# Reading the interface between a minibinder and a flavodoxin-like domain

An arginine projects from a strand of the target, offering both a long stem to pack against and a positively charged tip. Around it, strand, helix and loop residues form the site considered here, on a flavodoxin-like domain-containing protein from unclassified Acidobacteriota.

Target sequence: MAMGNPTHVLVVFYSRCGTTEKLALAAAVGAVQARANIRLRRLPDVREVTECGEQVARMKKEYVAPAEADVLWADAIIFLLPPDLDTSSPQCAAYLDLLRRLNKPVGGESVVRLNDAAEATCHGRGIASALLS

Starting minibinder, 92 residues: SNYSIEPSSDIAVVEIVREGYRLVAEPAVARIEGDPEGEVDLAAVRIYDADGNPVWNEFVPIEGYGEYSEEELKAYFNELLDEAIAEVLAQQ

All structures and binding effects here are computed, not measured. In the starting complex, binder strand 5 runs alongside target residues Asn37 to Arg41, including that arginine, Arg39. Other binder strands cover the target helix bearing Val29 and Val32. Each variant adds binder mutations to the best design so far, called the incumbent, and they carry forward only if the variant replaces it.

## 1. Glu58Val

Glu58, on binder strand 5, lies against target Arg39. Glu58Val is expected to weaken binding. Valine still meets the arginine, while binder Pro54 loses touch with target Glu62. A long, acidic side chain probably suits this positive neighbour better.

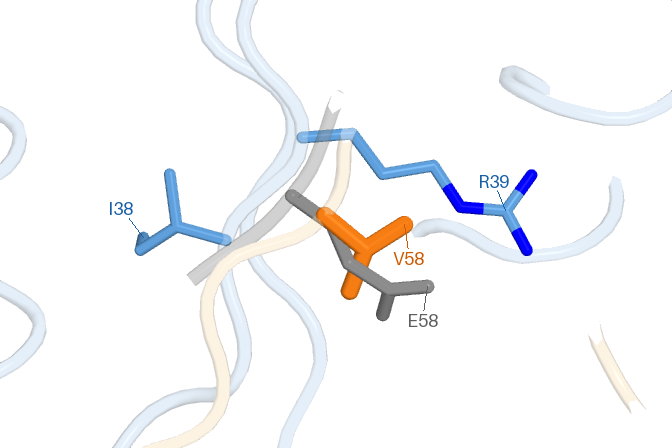
Glu58Val near target Ile38 and Arg39, with the old side chain gray, the new one orange and target residues blue. In every panel, a dashed line is a polar contact in that particular model; the description keeps to bonds found in a majority of the models.

## 2. Tyr48Arg

Tyr48, on strand 4, grazes target Lys61. Tyr48Arg yields a binder predicted to grip about as firmly as the incumbent. Arginine hydrogen-bonds to that lysine's backbone, perhaps merely replacing a bond to water.

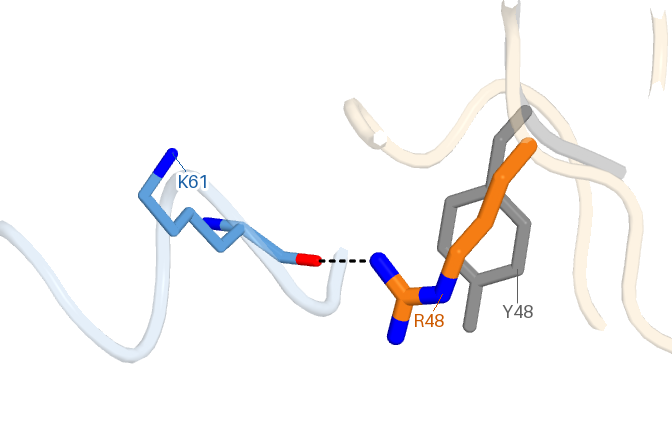
Tyr48Arg beside target Lys61.

## 3. Gly38Ser/Leu42Trp

The backbone of loop residue Gly38 hydrogen-bonds to target Gln33, and Leu42 on strand 4 rests on target Val32. Scoring the pair suggests poorer predicted binding. The hydrogen bond disappears, and tryptophan spreads across target Ala28, Val29 and Val32 while binder Tyr3, Ile5 and Ala30 lose contacts. The large ring may crowd out its neighbours, though neither mutation is tested alone.

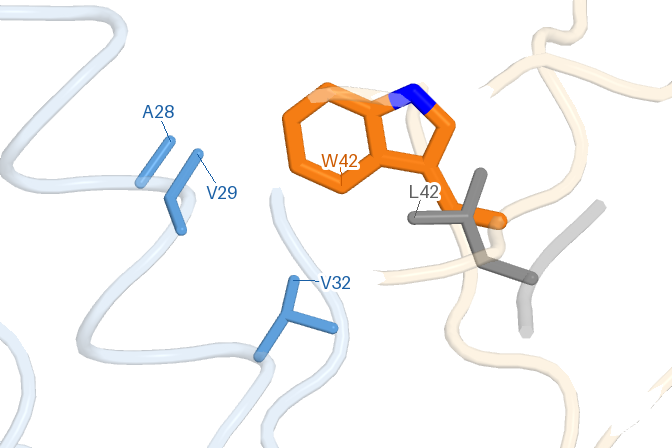
Leu42Trp with target Ala28, Val29 and Val32.

## 4. Gly38Glu/Glu63Asp

Gly38 bonds to target Gln33, while Glu63, also in a loop, only brushes target Arg35. The pair is computed to be binding-neutral. Glu38 preserves the backbone bond, which therefore does not require glycine. Asp63 forms a salt bridge with the arginine, without evident net benefit.

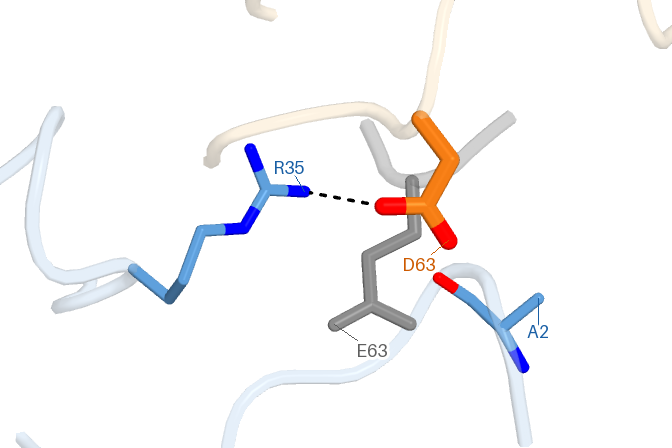
Glu63Asp with target Ala2 and Arg35.

## 5. Val40Trp

Val40, on strand 4, sits against target Val32 and Gln33. Adding Val40Trp should make predicted binding no different. The ring extends to target Arg35, but binder Ile5 leaves target Val29 and binder Gly38 loses its hydrogen bond. Gains and losses plausibly cancel.

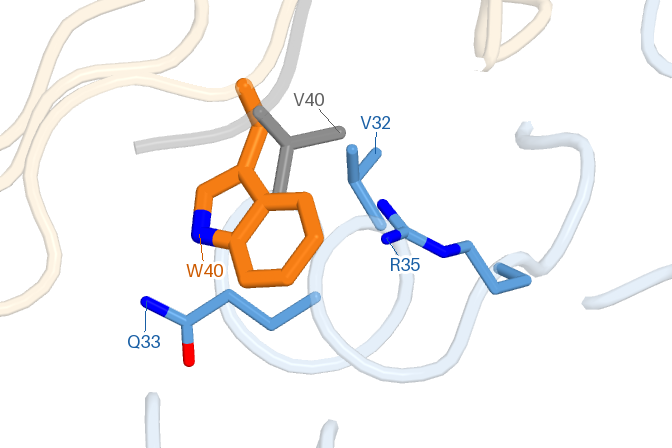
Val40Trp with target Val32, Gln33 and Arg35.

## 6. Glu87Arg

Glu87, on the binder's helix, touches target Ala69. In the model, Glu87Arg is likely a wash. It brings positive charge near target Arg39, and binder Ile5 loses its contact. Possibly in compensation, binder Glu58 forms a salt bridge with that arginine and binder Asn57 bonds to the backbone of target Leu40.

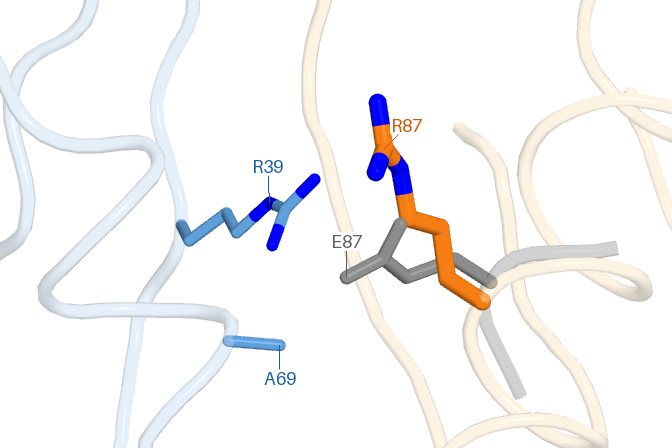
Glu87Arg with target Arg39 and Ala69.

## 7. Ser1Trp

Ser1, at the binder's amino terminus, scarcely reaches target Ala117. Ser1Trp is expected to weaken binding. Tryptophan settles against target Leu25, a new contact that does not explain the decline.

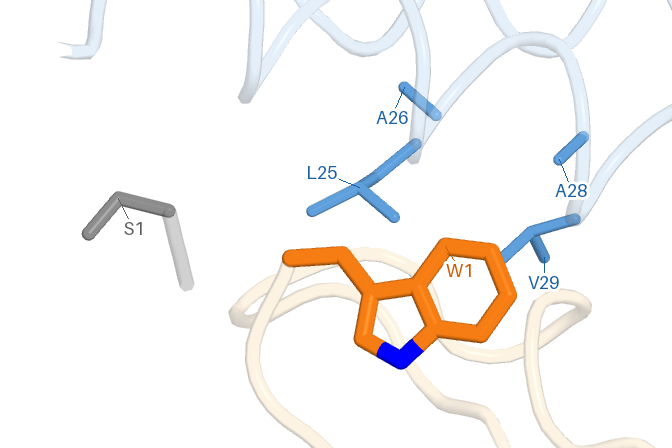
Ser1Trp with target Leu25, Ala26, Ala28 and Val29, the old binder overlaid on the new pose.

## 8. Ser4Thr

Ser4, on strand 1, makes glancing contact with target Val29. Ser4Thr yields a binder modelled to hold on as firmly as the incumbent. Threonine remains just as peripheral, so its extra methyl group probably buries little surface.

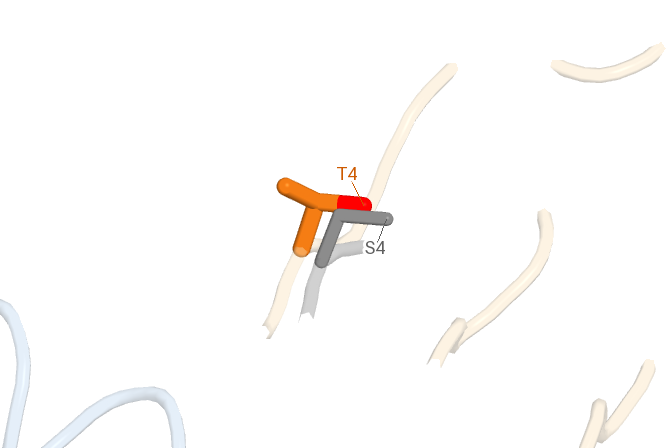
Ser4Thr, with no target residue close enough to draw.

## 9. Arg31Leu

Arg31, on strand 3, skims target Val29. Scoring Arg31Leu suggests no change in predicted binding. Leucine finds no lasting contact, and binder Ile5 slips off that valine. The original arginine appears to contribute little.

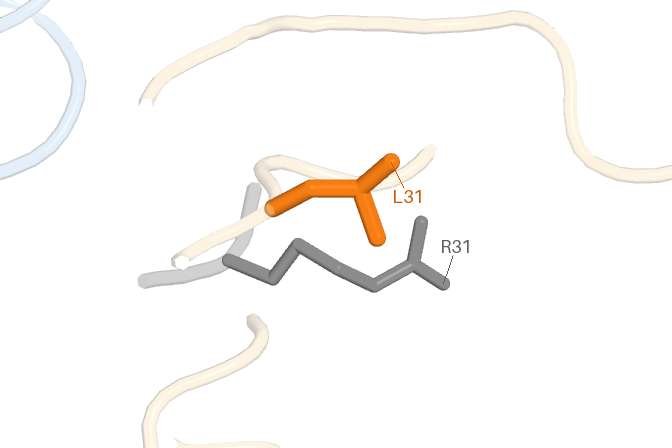
Arg31Leu, with no target residue within drawing range.

## 10. Phe59Val

Phe59, on strand 5, pairs its backbone with that of target Ile38 and lays its ring against target Ile38 and Leu40. Phe59Val is a predicted loss for binding. The backbone hydrogen bond survives, but the packing does not. Valine is apparently too small to cover this hydrophobic patch, and strand pairing alone does not make up for it.

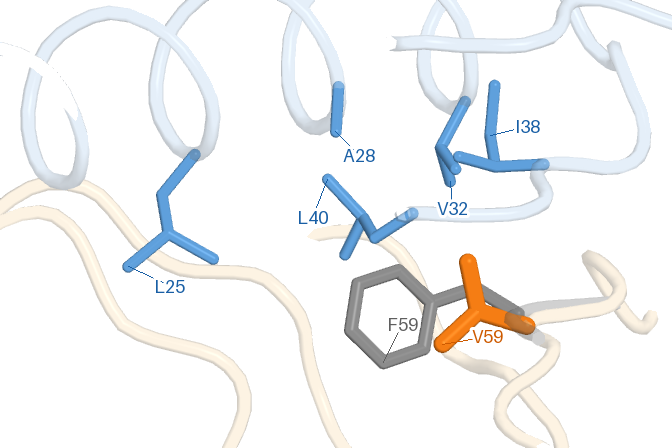
Phe59Val with target Leu25, Ala28, Val32, Ile38 and Leu40.

## 11. Ala30Tyr/Glu58Asp

Ala30, on strand 3, meets target Val29, and Glu58 lies along target Arg39. Adding both mutations should make modelled binding weaker. Tyrosine also reaches target Ala26 and aspartate stays on the arginine, but the binder shifts. Despite some new packing, its Tyr3, Ile5 and Gly38 lose contacts, and its Glu87 approaches the like charge of target Asp70. Either the added bulk or the shortened acid could be responsible.

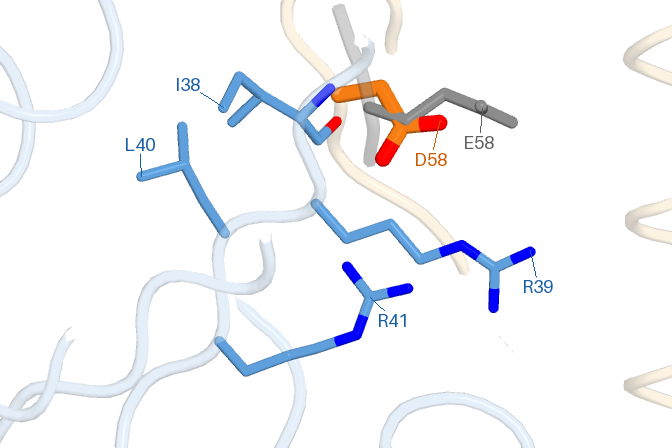
Glu58Asp with target Ile38, Arg39, Leu40 and Arg41.

## 12. Ser4Ile

Ser4 sits at the fringe of target Val29. By prediction, Ser4Ile is likely a wash. Isoleucine engages no more than threonine does, suggesting that this position is poorly placed to add hydrophobic packing.

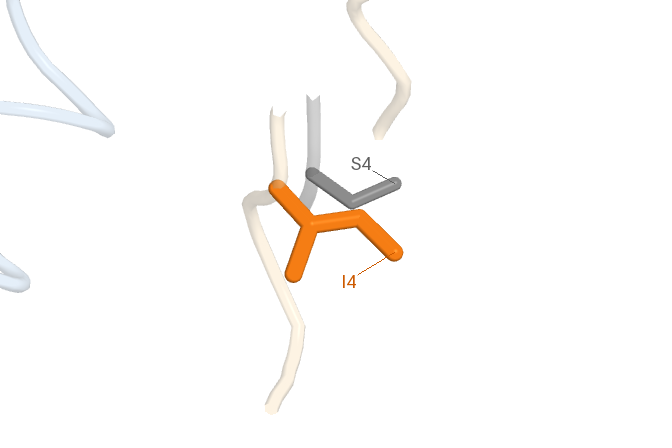
Ser4Ile, with no target residue near enough to show.

## 13. Glu87Asn

Glu87 leans on target Ala69. Glu87Asn is expected to leave binding as is. Asparagine gives up that contact and only grazes target Arg39. Negative, positive and neutral residues fare alike here, so charge at this position seems unimportant.

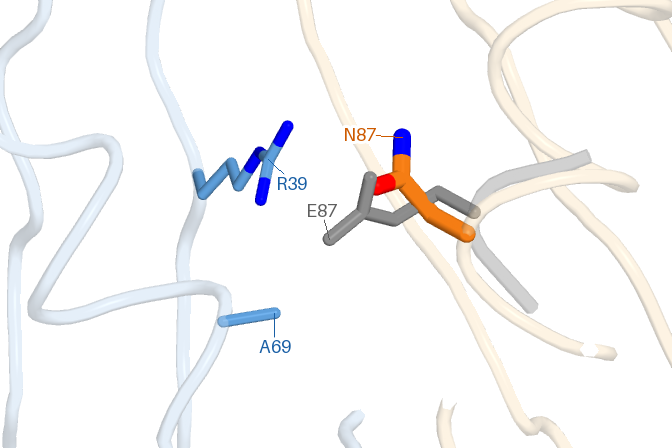
Glu87Asn with target Arg39 and Ala69.

## 14. Asn53Asp

Asn53, in the loop before strand 5, has no persistent contact with the target. Asn53Asp is a computed gain for binding, and this variant becomes the incumbent. Aspartate has no steady partner either, so direct contacts do not explain the gain. Longer-range attraction to nearby target Lys61 is one possibility.

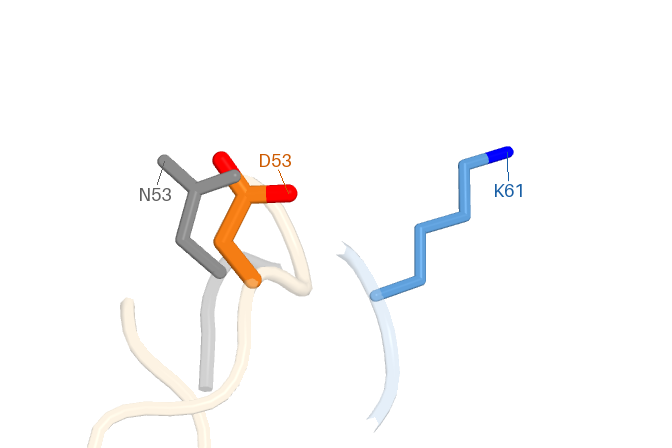
Asn53Asp near target Lys61.

## 15. Val29Phe/Tyr68Ala

Neither the binder's own Val29, on strand 3, nor its loop residue Tyr68 steadily touches the target. Scoring the pair suggests far poorer predicted binding. Phe29 stays off the interface, Ala68 brushes target Met1, and the incumbent's salt bridge from Glu87 to target Arg39 is lost. These changes hardly account for so large a drop; the binder's internal packing may be disturbed.

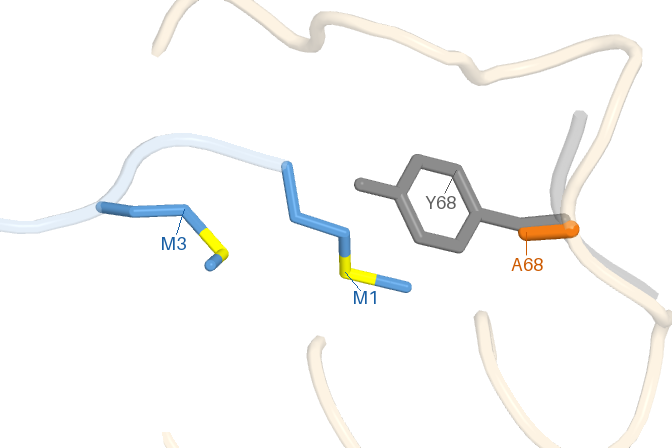
Tyr68Ala with target Met1 and Met3.

## 16. Pro61Val

Pro61, on strand 5, nestles against target Val32, Arg35, Ala36 and Asn37. Adding Pro61Val should make predicted binding tighter, and it joins Asp53 in the incumbent. Valine keeps the contact with target Arg35 and hydrogen-bonds through its backbone to target Asn37. Proline lacks a backbone NH, so supplying one may extend the bonding along the strand. Binder Glu58 also takes over from Glu87 as the salt-bridge partner of target Arg39.

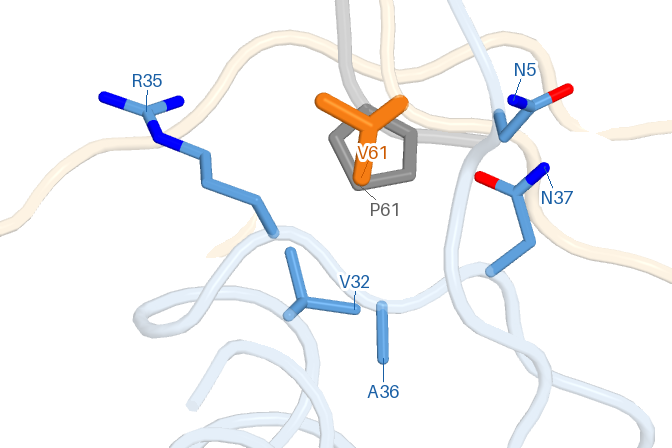
Pro61Val with target Asn5, Val32, Arg35, Ala36 and Asn37.

## 17. Arg31Tyr/Glu58Pro

Arg31 lightly touches target Val29, while Glu58 now both packs and pairs charges with target Arg39. In the model, the pair is likely a large setback. Tyr31 has no stable contact, and Pro58 only skims target Ile38 and Arg39. Binder Asn57 loses its backbone bond to target Arg41, binder Val60 leaves target Asn37, and a salt bridge that Asp53 now makes with target Lys61 breaks. New contacts elsewhere, including with target Met3, do not compensate. Proline distorting the strand is the likelier cause, although it is not isolated.

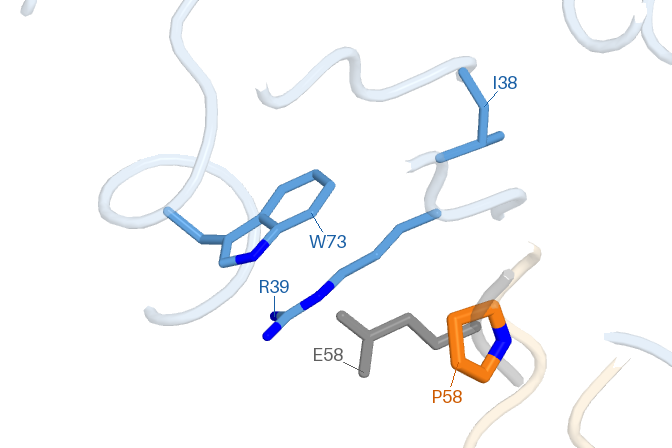
Glu58Pro with target Ile38, Arg39 and Trp73.

## 18. Trp56Phe/Asn57Gln

On strand 5, Trp56 rests on target Arg39, while Asn57 bonds through its backbone to target Arg41 and also to the backbone of target Glu62. The pair is expected to improve binding, and both mutations are kept. Phe56 retains the arginine contact. Gln57 keeps the backbone bond and trades target Glu62 for bonds to target Arg41 and the Leu40 backbone. Binder Pro54 gains target Tyr63, binder Glu58 reaches target Trp73, and the Glu87 salt bridge returns. Glutamine's reach and the smaller ring may both help; their effects cannot be separated.

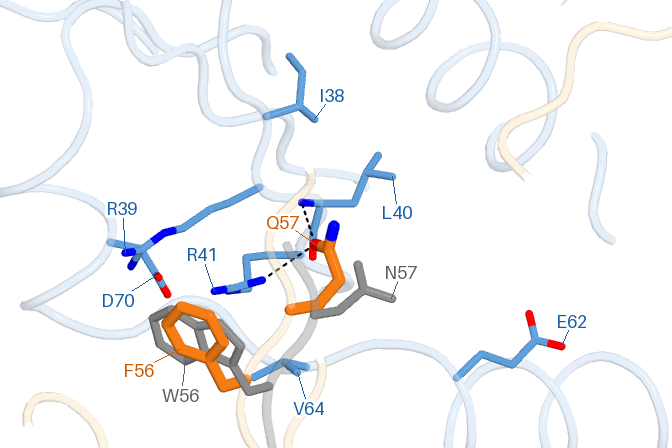
Trp56Phe/Asn57Gln with target Ile38, Arg39, Leu40, Arg41, Glu62, Val64 and Asp70.

## What the target wants

The best design overall carries Asn53Asp/Trp56Phe/Asn57Gln/Pro61Val. It is predicted to bind far better than the start, with a confidently modelled interface.

Final sequence: SNYSIEPSSDIAVVEIVREGYRLVAEPAVARIEGDPEGEVDLAAVRIYDADGDPVFQEFVVIEGYGEYSEEELKAYFNELLDEAIAEVLAQQ

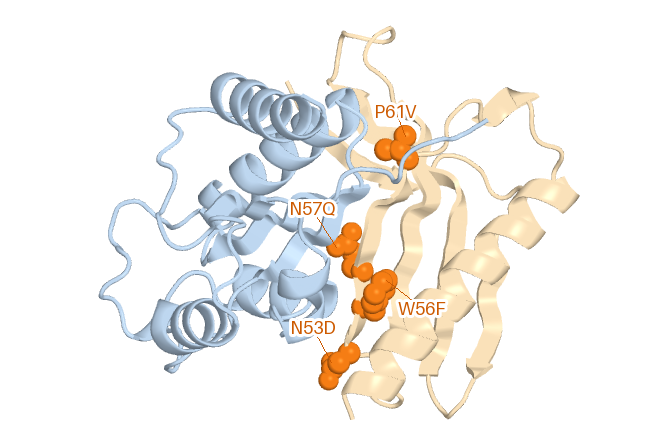
The final complex, with the target pale blue, the binder pale orange and side chains that differ from the start as orange spheres.

The predictions favor a binder strand that hydrogen-bonds along target Asn37 to Arg41. On that strand, they favor an aromatic ring at 56 together with glutamine at 57, glutamate at 58 against target Arg39, a large hydrophobic ring at 59 over target Ile38 and Leu40, and valine rather than proline at 61. An acid at binder position 53 suits the surroundings of target Lys61.

Over the target helix, binder Ala30, Val40 and Leu42 appear large enough, since no variant that enlarges them improves predicted binding. Binder positions 4, 48 and 87 tolerate the substitutions tried. The predictions argue against proline in the pairing strand, a small residue at 59, tryptophan at the amino terminus, and assuming that residues outside the interface are free to change.